Interviewer: The starting design is a nanobody against a DUF7674 domain-containing protein.

The target sequence is: MEMEYNELINDARKRIPEFDAEYRRQREEDILDADSGVHVVFAYAFVPIAVKAAESDDKNLQKEVFGFIEDMAKEKDKAVSEVCDFTVMEGLRDEVSEDILKPLLGRESLLSLSAVSGYMNAGG

The nanobody sequence is: QVQLQESGGGLVEAGGSLRLSCLGSGLTSGLRKVGWFRQAPGKEREFVASINWITGRTNYADSVKGRFTISRDNAKNTVYLQMSSLKPEDTAVYYCAGRLLTGLDVWGQGTQVTVSS

Structure prediction before any mutation:
């Protein structure tokens, strides 16, 4: 099924119960609000769940999260793939070693990781 | 439009302190990192300090460790650089720069810091 930028938050909430719970928590705590865009929501709520999945033994959470990431990485719509590249993969790269990430990634996600891995020298 | 505006620069005696501010506006896409850079006359621009906007993780250039502290106030969309034990070699134009979650880098116009002996 084709992913659309404006549906990404709702799609992730449906597919990943733990992300949905974290999104709701951050909405209740006024960390996120109705005006928070897709990049912001994914940076604040999705990436921490992805880090947790990567550093855990929870195979179901790993499949849910990294399957969703792979689906985003496959999209030809640049708005969707940019969320994957610049928000999700850069965020994961900052927090989780490549040795841990690579086994969890599919082919398109690995390409995204390679593209961002040499990029992060600006701003320290 | 995303903009970063520095303030708080000025003239200060060696050993003194100064606090720079970087106010962000138009940040609907969100920030990943904010950093301070500086450029002295005749030298290349160099990294000073950065803060990850989301995690709060900080990094410092070796030349400023222990003397400078970067911090943020998310409610005010502002990043601070507290500079202490200032030296004449800290004299430079200080720039605020941000990396947006969309991958865009944005630079402020700079603020002059002059440390007199």
């Amino acid at each position: 099924m084709e992913m659309e930028y404006n549906e990404l938050i709702n799609d992730a909430r449906k597919r990943i119960p733990e992300f949905d719970a974290e999104y709701r928590r951050q909405r209740e705590e006024d960390i996120l609000d109705a005006d928070s865009g897709v990049h912001v929501v994914f940076a604040y709520a999705f990436v921490p769940i992805a880090v947790k999945a990567a550093e855990s033994d929870d195979k179901n959470l790993q499949k849910e999260v990294f399957g969703f990431i792979e689906d985003m990485a496959k999209e030809k719509d640049k708005a969707v793939s940019e969320v994957c590249d610049f928000t999700v993969m850069e965020g994961l790269r900052d927090e989780v070693s490549e040795d841990i990430l690579k086994p969890l990634l599919g082919r398109e996600s690995l390409l995204s990781l390679s593209a961002v891995s040499g990029y992060m020298n600006a701003g320290g | 439009q995303v903009q970063l505006q520095e303030s708080g620069g000025g003239l200060v005696e060696a050993g003194g302190s100064l606090r720079l501010s970087c106010l962000g506006s138009g940040l609907t896409s969100g920030l990943r990192k904010v950093g301070w850079f500086r450029q002295a006359p005749g030298k290349e621009r160099e990294f000073v300090a950065s803060i990850n906007w989301i995690t709060g993780r900080t990094n410092y250039a070796d030349s400023v460790k222990g003397r400078f502290t970067i911090s943020r106030d998310n409610a005010k969309n502002t990043v601070y650089l507290q500079m202490s034990s200032l030296k004449p070699e800290d004299t430079a134009v200080y720039y605020c720069a941000g990396r947006l979650l969309t991958g865009l880098d944005v630079w402020g116009q700079g603020t002059q810091v002059t440390v007199s002996s």

How does it sit?

Designer: These structures and outcomes are model predictions, so experiments might show something different. Numbering runs sequentially along each chain. The binder's Arg32, in CDR1, forms salt bridges with target Glu90 and Asp94 and hydrogen bonds to the backbone of Phe86 and Thr87. In CDR2, Ile54 rests against target Ala43 and Tyr44. In CDR3, Arg99 pairs with target Glu90, while Leu101 lies against the target's helical His39, Val40 and Ala43.

Interviewer: Would a candidate with serine 50 to glycine and arginine 99 to threonine bind less well than the start?

Designer: Yes, less well, by prediction. Ser50 in CDR2 only grazes the target's tail, whereas Arg99 bridges to target Glu90 and leans on Tyr119. Losing that charge pair may matter, but the mutations come together and yield no reliable pose. The start remains the reference, the best design so far, on which each candidate is built.

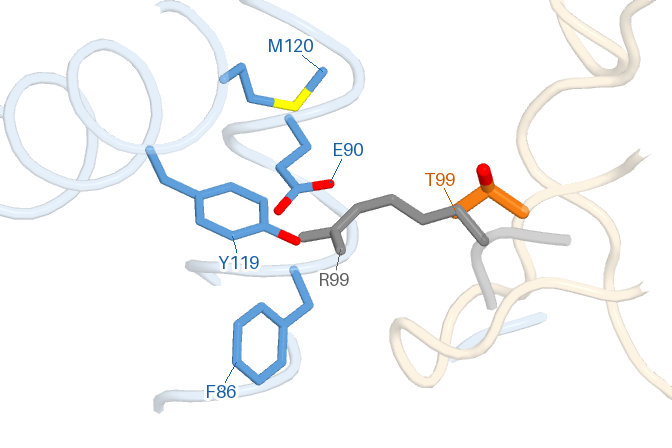
Arginine 99 to threonine, with the old side chain gray, the new one orange, and target Phe86, Glu90, Tyr119 and Met120 blue. Here and below, any dashes link polar atoms that lie close in one sampled model; the description keeps to bonds found in a majority of the models.

Interviewer: Suppose I introduce arginine 32 to tyrosine and leucine 104 to glutamate. What happens to binding?

Designer: Predicted binding decreases. Leu104 in CDR3 has no consistent contact, but Arg32 engages two target acids, and tyrosine cannot replace its charge. That is a plausible cause, though this candidate cannot be placed with confidence.

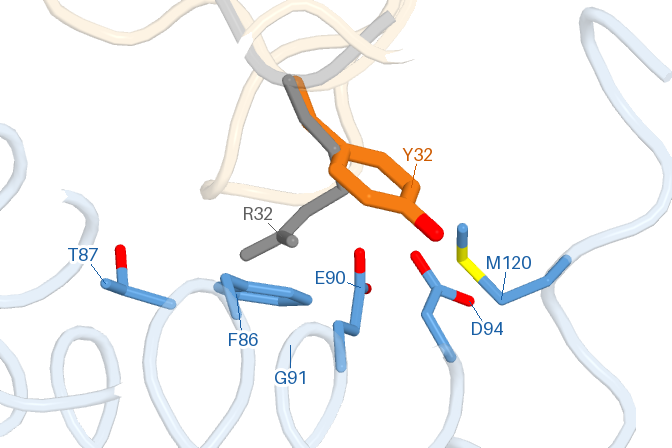
Arginine 32 to tyrosine, overlaid on the reference pose near target Phe86, Thr87, Glu90 and Asp94.

Interviewer: How do threonine 28 to valine and glycine 103 to arginine affect the favorability of binding?

Designer: It is predicted to go down. Thr28 in CDR1 brushes target Val40, and Gly103 in CDR3 brushes target Phe86 and Tyr119. Arginine may be too bulky there, but the new pose is uncertain and neither mutation is isolated.

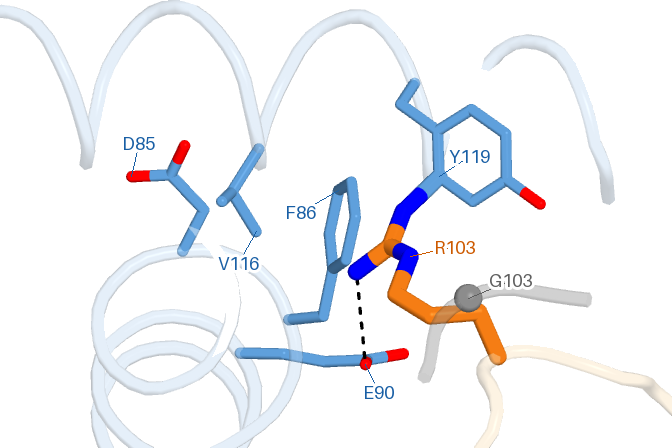
Glycine 103 to arginine, near target Asp85, Phe86, Glu90 and Tyr119.

Interviewer: What would you anticipate from arginine 99 to tyrosine alone?

Designer: A decline in predicted binding. No dependable pose emerges, but a neutral ring cannot keep the salt bridge to target Glu90. Threonine also lacks that charge, which suggests the position needs it.

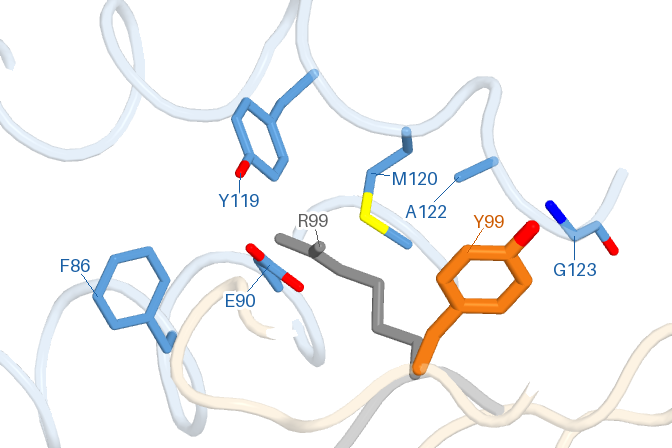
Arginine 99 to tyrosine, overlaid on the reference pose near target Phe86, Glu90, Tyr119 and Met120.

Interviewer: True or false: serine 29 to arginine with glycine 30 to arginine strengthens binding.

Designer: True, predicted binding improves greatly, and this becomes the reference. Both original CDR1 residues skim target Val40, with Ser29 also near His39. Now Arg29 hydrogen bonds to the backbone of target Ile31, a reach that suits its long side chain, while Arg30 finds no stable partner. Elsewhere, binder Lys33 gains hydrogen bonds to target Asn121 and the Tyr119 backbone, and framework Phe37 settles against that tyrosine. The credit belongs to the pair.

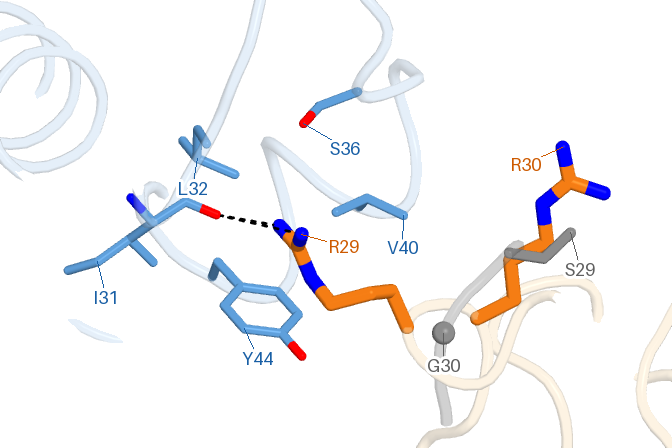
Serine 29 and glycine 30 to arginine, with the old binder overlaid on the new pose near target Ile31, Val40 and Tyr44.

Interviewer: True or false: with isoleucine 54 to phenylalanine and arginine 57 to proline, the binder no longer binds as well as the reference.

Designer: True, it is predicted to bind far less well, with no trustworthy pose. In the reference, Ile54 meets target Ala43 and Tyr44, while Arg57, also in CDR2, bridges to target Glu95 and bonds to the Asp94 backbone. Proline can do neither and may distort the loop, though the larger ring at 54 could also contribute.

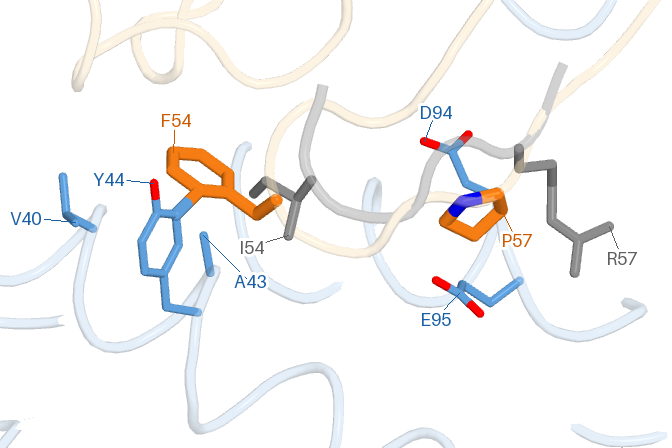
Isoleucine 54 to phenylalanine and arginine 57 to proline, near target Ala43, Tyr44, Asp94 and Glu95.

Interviewer: Would threonine 102 to isoleucine bind less well than the reference?

Designer: Yes, much less well in the model. Either CDR3 residue touches target His39, so the local contact doesn't explain it. Farther off, binder Lys33 loses its bond to the target's Tyr119 backbone and framework Phe47 leaves target Met120 and Asn121, although binder Arg99 and Trp107 gain packing on that same loop.

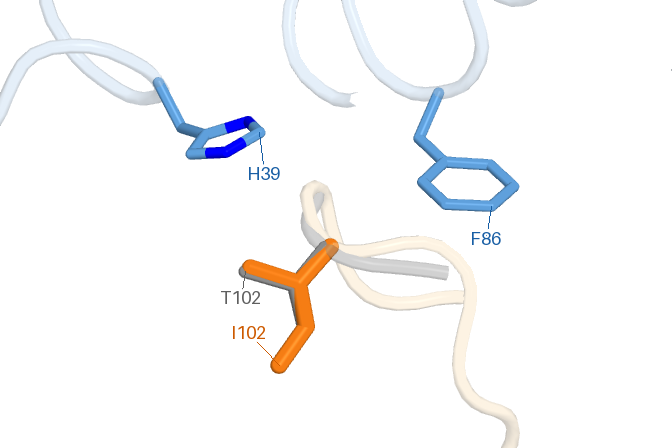
Threonine 102 to isoleucine, near target His39 and Phe86.

Interviewer: What happens if I introduce arginine 30 to leucine?

Designer: Predicted binding increases, and the reference now carries Arg29 and Leu30. Where Arg30 has no lasting contact, leucine lightly touches target Val40, and binder Arg29 now lies against that valine too. A nonpolar neighbor may help seat Arg29.

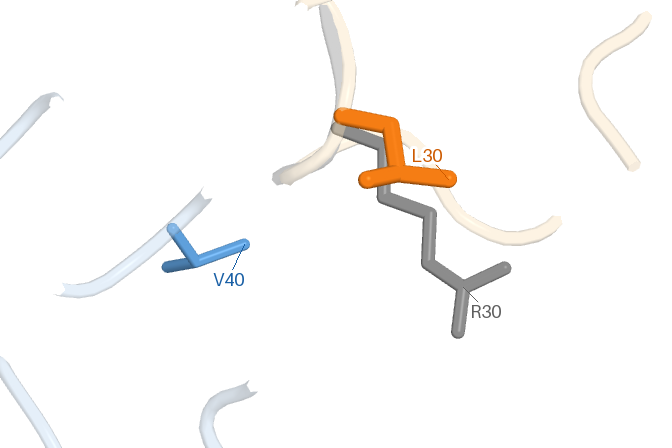
Arginine 30 to leucine, near target Val40.

Interviewer: How does asparagine 52 to arginine affect the favorability of binding?

Designer: The computed favorability goes down. Asn52 in CDR2 hardly reaches target Asp94 and Glu95, and arginine forms salt bridges with both. However, binder Lys33 loses its bonds to target Tyr119 and Asn121, and binder Phe47 comes off target Met120. The new charge pairs apparently don't repay the looser hold on that loop.

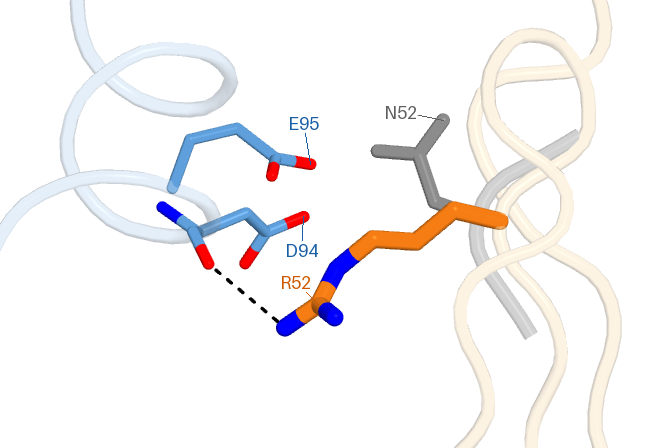
Asparagine 52 to arginine, near target Asp94 and Glu95.

Interviewer: What would you expect from arginine 29 to tyrosine?

Designer: A large predicted decline. In this reference, Arg29 lies along target Val40 and Tyr44 and hydrogen bonds to Tyr44 and the Ile31 backbone. Tyrosine keeps only the Val40 contact, and binder Thr55 stops packing against target Glu95. A rigid ring seems unable to follow arginine's path.

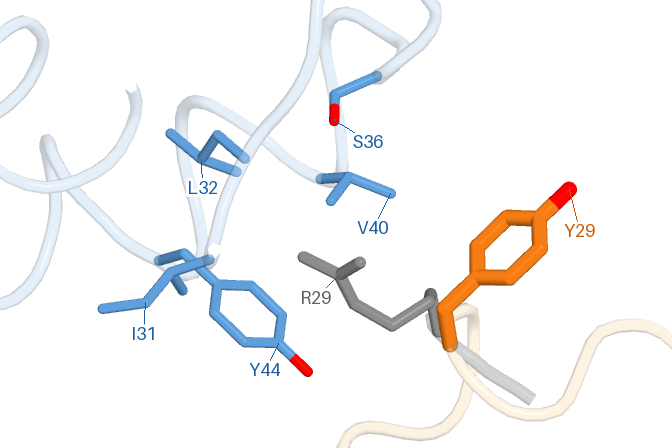
Arginine 29 to tyrosine, near target Ile31, Val40 and Tyr44.

Interviewer: True or false: isoleucine 54 to tyrosine strengthens binding.

Designer: False; modelled binding gets weaker. Isoleucine touches both target Ala43 and Tyr44, whereas tyrosine retains only Ala43. A compact branched side chain probably fits this helix surface better.

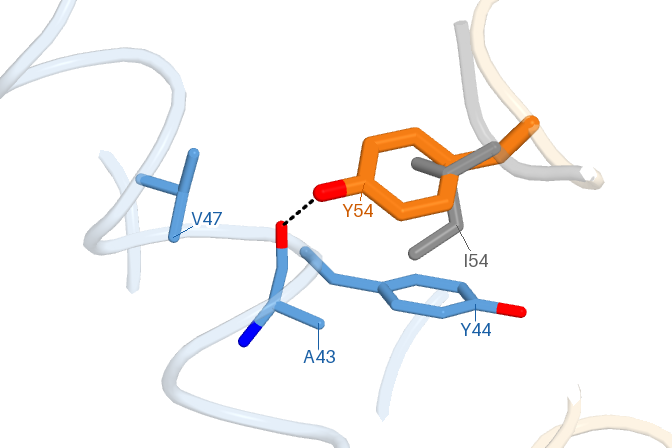
Isoleucine 54 to tyrosine, near target Ala43, Tyr44 and Val47.

Interviewer: True or false: with serine 50 to glycine and isoleucine 54 to alanine, binding falls short of the reference.

Designer: True, far short, by prediction. Here Ser50 touches target Met120 and bonds to its backbone, while Ile54 covers target Ala43 and Tyr44. Neither smaller replacement holds a contact. Binder Arg29 also loses its bond to target Tyr44, and binder Lys33 its bond to target Tyr119. Either truncation could be responsible.

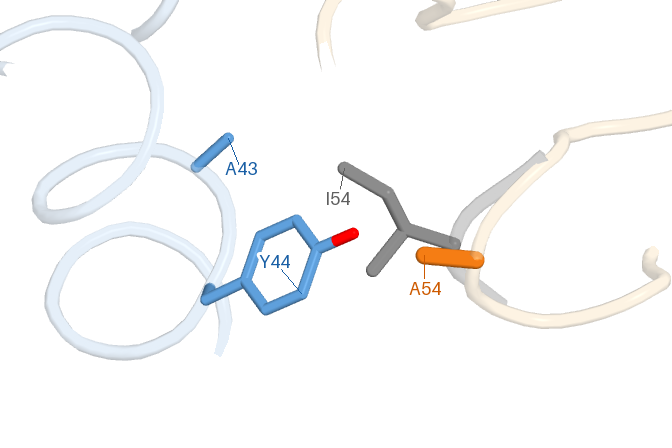
Isoleucine 54 to alanine, near target Ala43 and Tyr44.

Interviewer: Would glycine 103 to phenylalanine bind less well than the reference?

Designer: Yes, predicted binding is far weaker. Gly103 just grazes target Phe86, and the candidate has no convincing pose. Together with the earlier arginine there, this suggests the loop lacks room or needs glycine's flexibility.

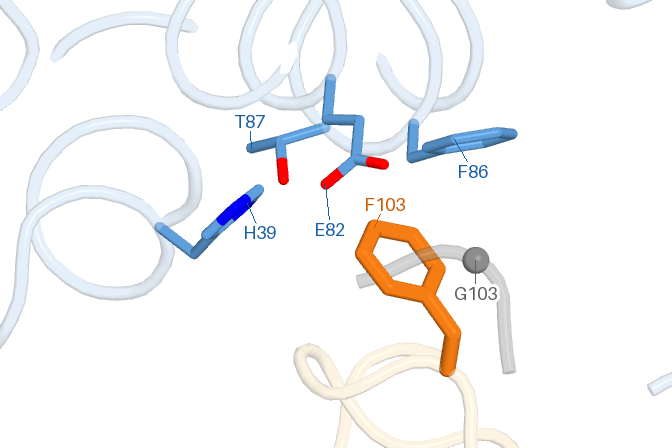
Glycine 103 to phenylalanine, near target His39, Glu82, Phe86 and Thr87.

Interviewer: Say I introduce glycine 98 to threonine. What happens?

Designer: Computed binding decreases sharply. Gly98 in CDR3 scarcely meets target Met120. Threonine's backbone bonds to target Tyr119, and binder Arg32 gains bonds to the target backbone at Phe86 and Thr87. But Arg32 loses its salt bridge to target Asp94, and binder Arg29 lets go of target Tyr44. The added bulk may shift how the binder sits.

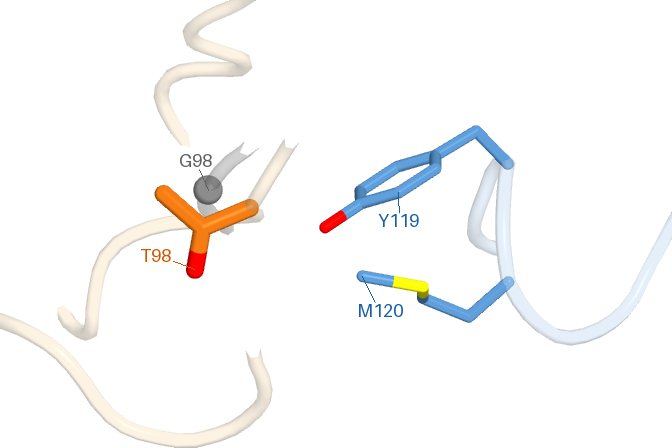
Glycine 98 to threonine, near target Tyr119 and Met120.

Interviewer: How is the favorability of binding affected by arginine 29 to leucine?

Designer: It goes down in the prediction. Leucine preserves the packing against target Val40 and Tyr44 but cannot hydrogen bond to Ile31 or Tyr44. Arginine's polar tip therefore seems to matter as well as its nonpolar stem.

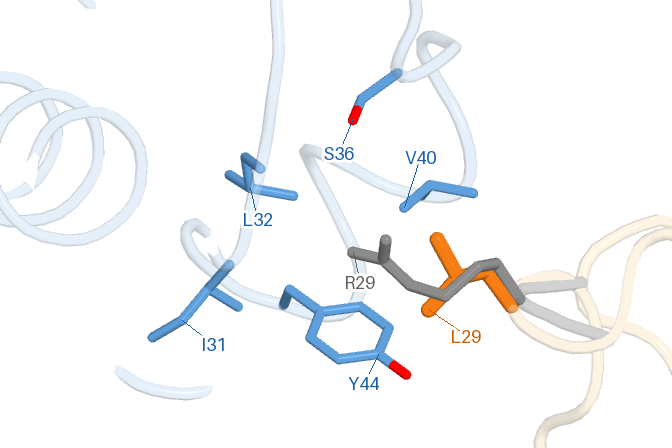
Arginine 29 to leucine, near target Ile31, Val40 and Tyr44.

Interviewer: What would you anticipate from arginine 29 to isoleucine with arginine 57 to tyrosine?

Designer: A decline in modelled binding. Ile29, like leucine, keeps the packing without the hydrogen bonds. Tyr57 only skims target Asp94 and Glu95, giving up the backbone bond and salt bridge, and binder Thr55 loses its packing on Glu95. Both sites lose polar contacts, so neither can be singled out.

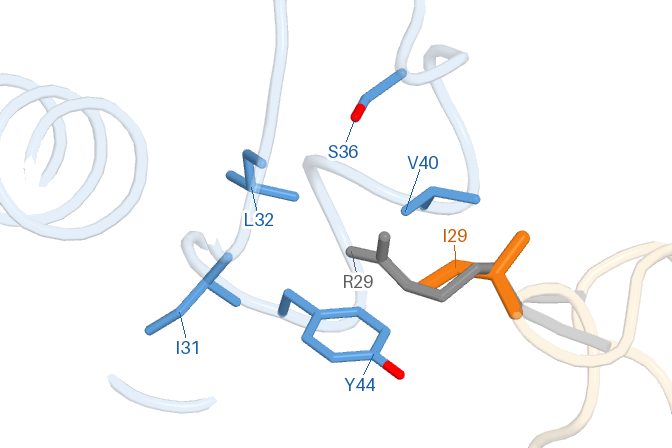
Arginine 29 to isoleucine, near target Ile31, Val40 and Tyr44.

Interviewer: True or false: arginine 32 to alanine with leucine 101 to proline strengthens binding.

Designer: False; predicted binding gets much weaker, and the pose is unresolved. Alanine cannot make Arg32's salt bridges to target Glu90 and Asp94. Leu101 covers target His39, Val40 and Ala43 while its backbone bonds to His39 and Thr87, and proline lacks a backbone amide hydrogen. Either mutation could remove an anchor.

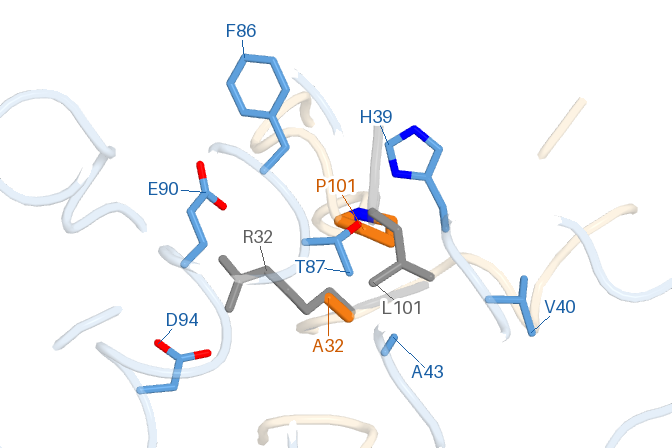
Leucine 101 to proline and arginine 32 to alanine, overlaid on the reference pose near target His39, Thr87, Glu90 and Asp94.

Interviewer: Which design is best overall?

Designer: The one carrying serine 29 to arginine and glycine 30 to leucine. It is predicted to bind far better than the start, with a confidently modelled interface.

Its sequence is: QVQLQESGGGLVEAGGSLRLSCLGSGLTRLLRKVGWFRQAPGKEREFVASINWITGRTNYADSVKGRFTISRDNAKNTVYLQMSSLKPEDTAVYYCAGRLLTGLDVWGQGTQVTVSS

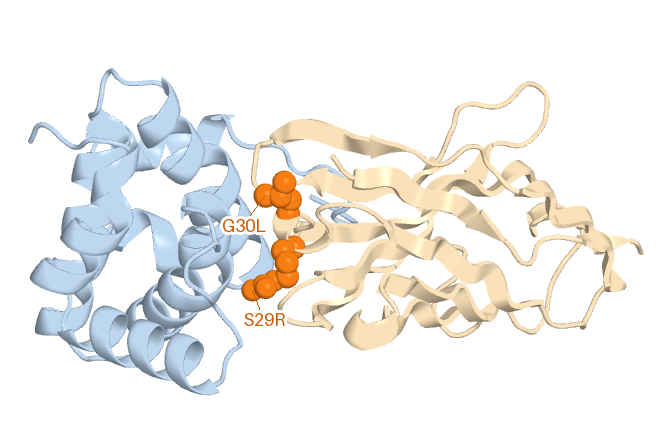
The final complex, with the target pale blue, the binder pale orange, and the changed side chains, Arg29 and Leu30, as orange spheres.

Interviewer: What does this target want from a binder?

Designer: The predictions favor holding three areas together. The target's acidic Glu90, Asp94 and Glu95 take positive charges from binder Arg32, Lys33, Arg57 and Arg99. Its His39, Val40, Ala43 and Tyr44 surface suits the binder's aliphatic Ile54 and Leu101, plus Arg29, which both packs and hydrogen bonds, with leucine preferred over arginine at 30. Its loop from Tyr119 to Ala122 takes hydrogen bonds from binder Lys33 and Ser50 and aromatic packing from framework Phe37 and Phe47.

The predictions disfavor enlarging the binder's Gly98 or Gly103, putting isoleucine at 102, placing aromatic rings at 29 or 54, and removing the arginines that contact the target. They also caution against adding a salt bridge, as at 52, when the hold on another area loosens in exchange.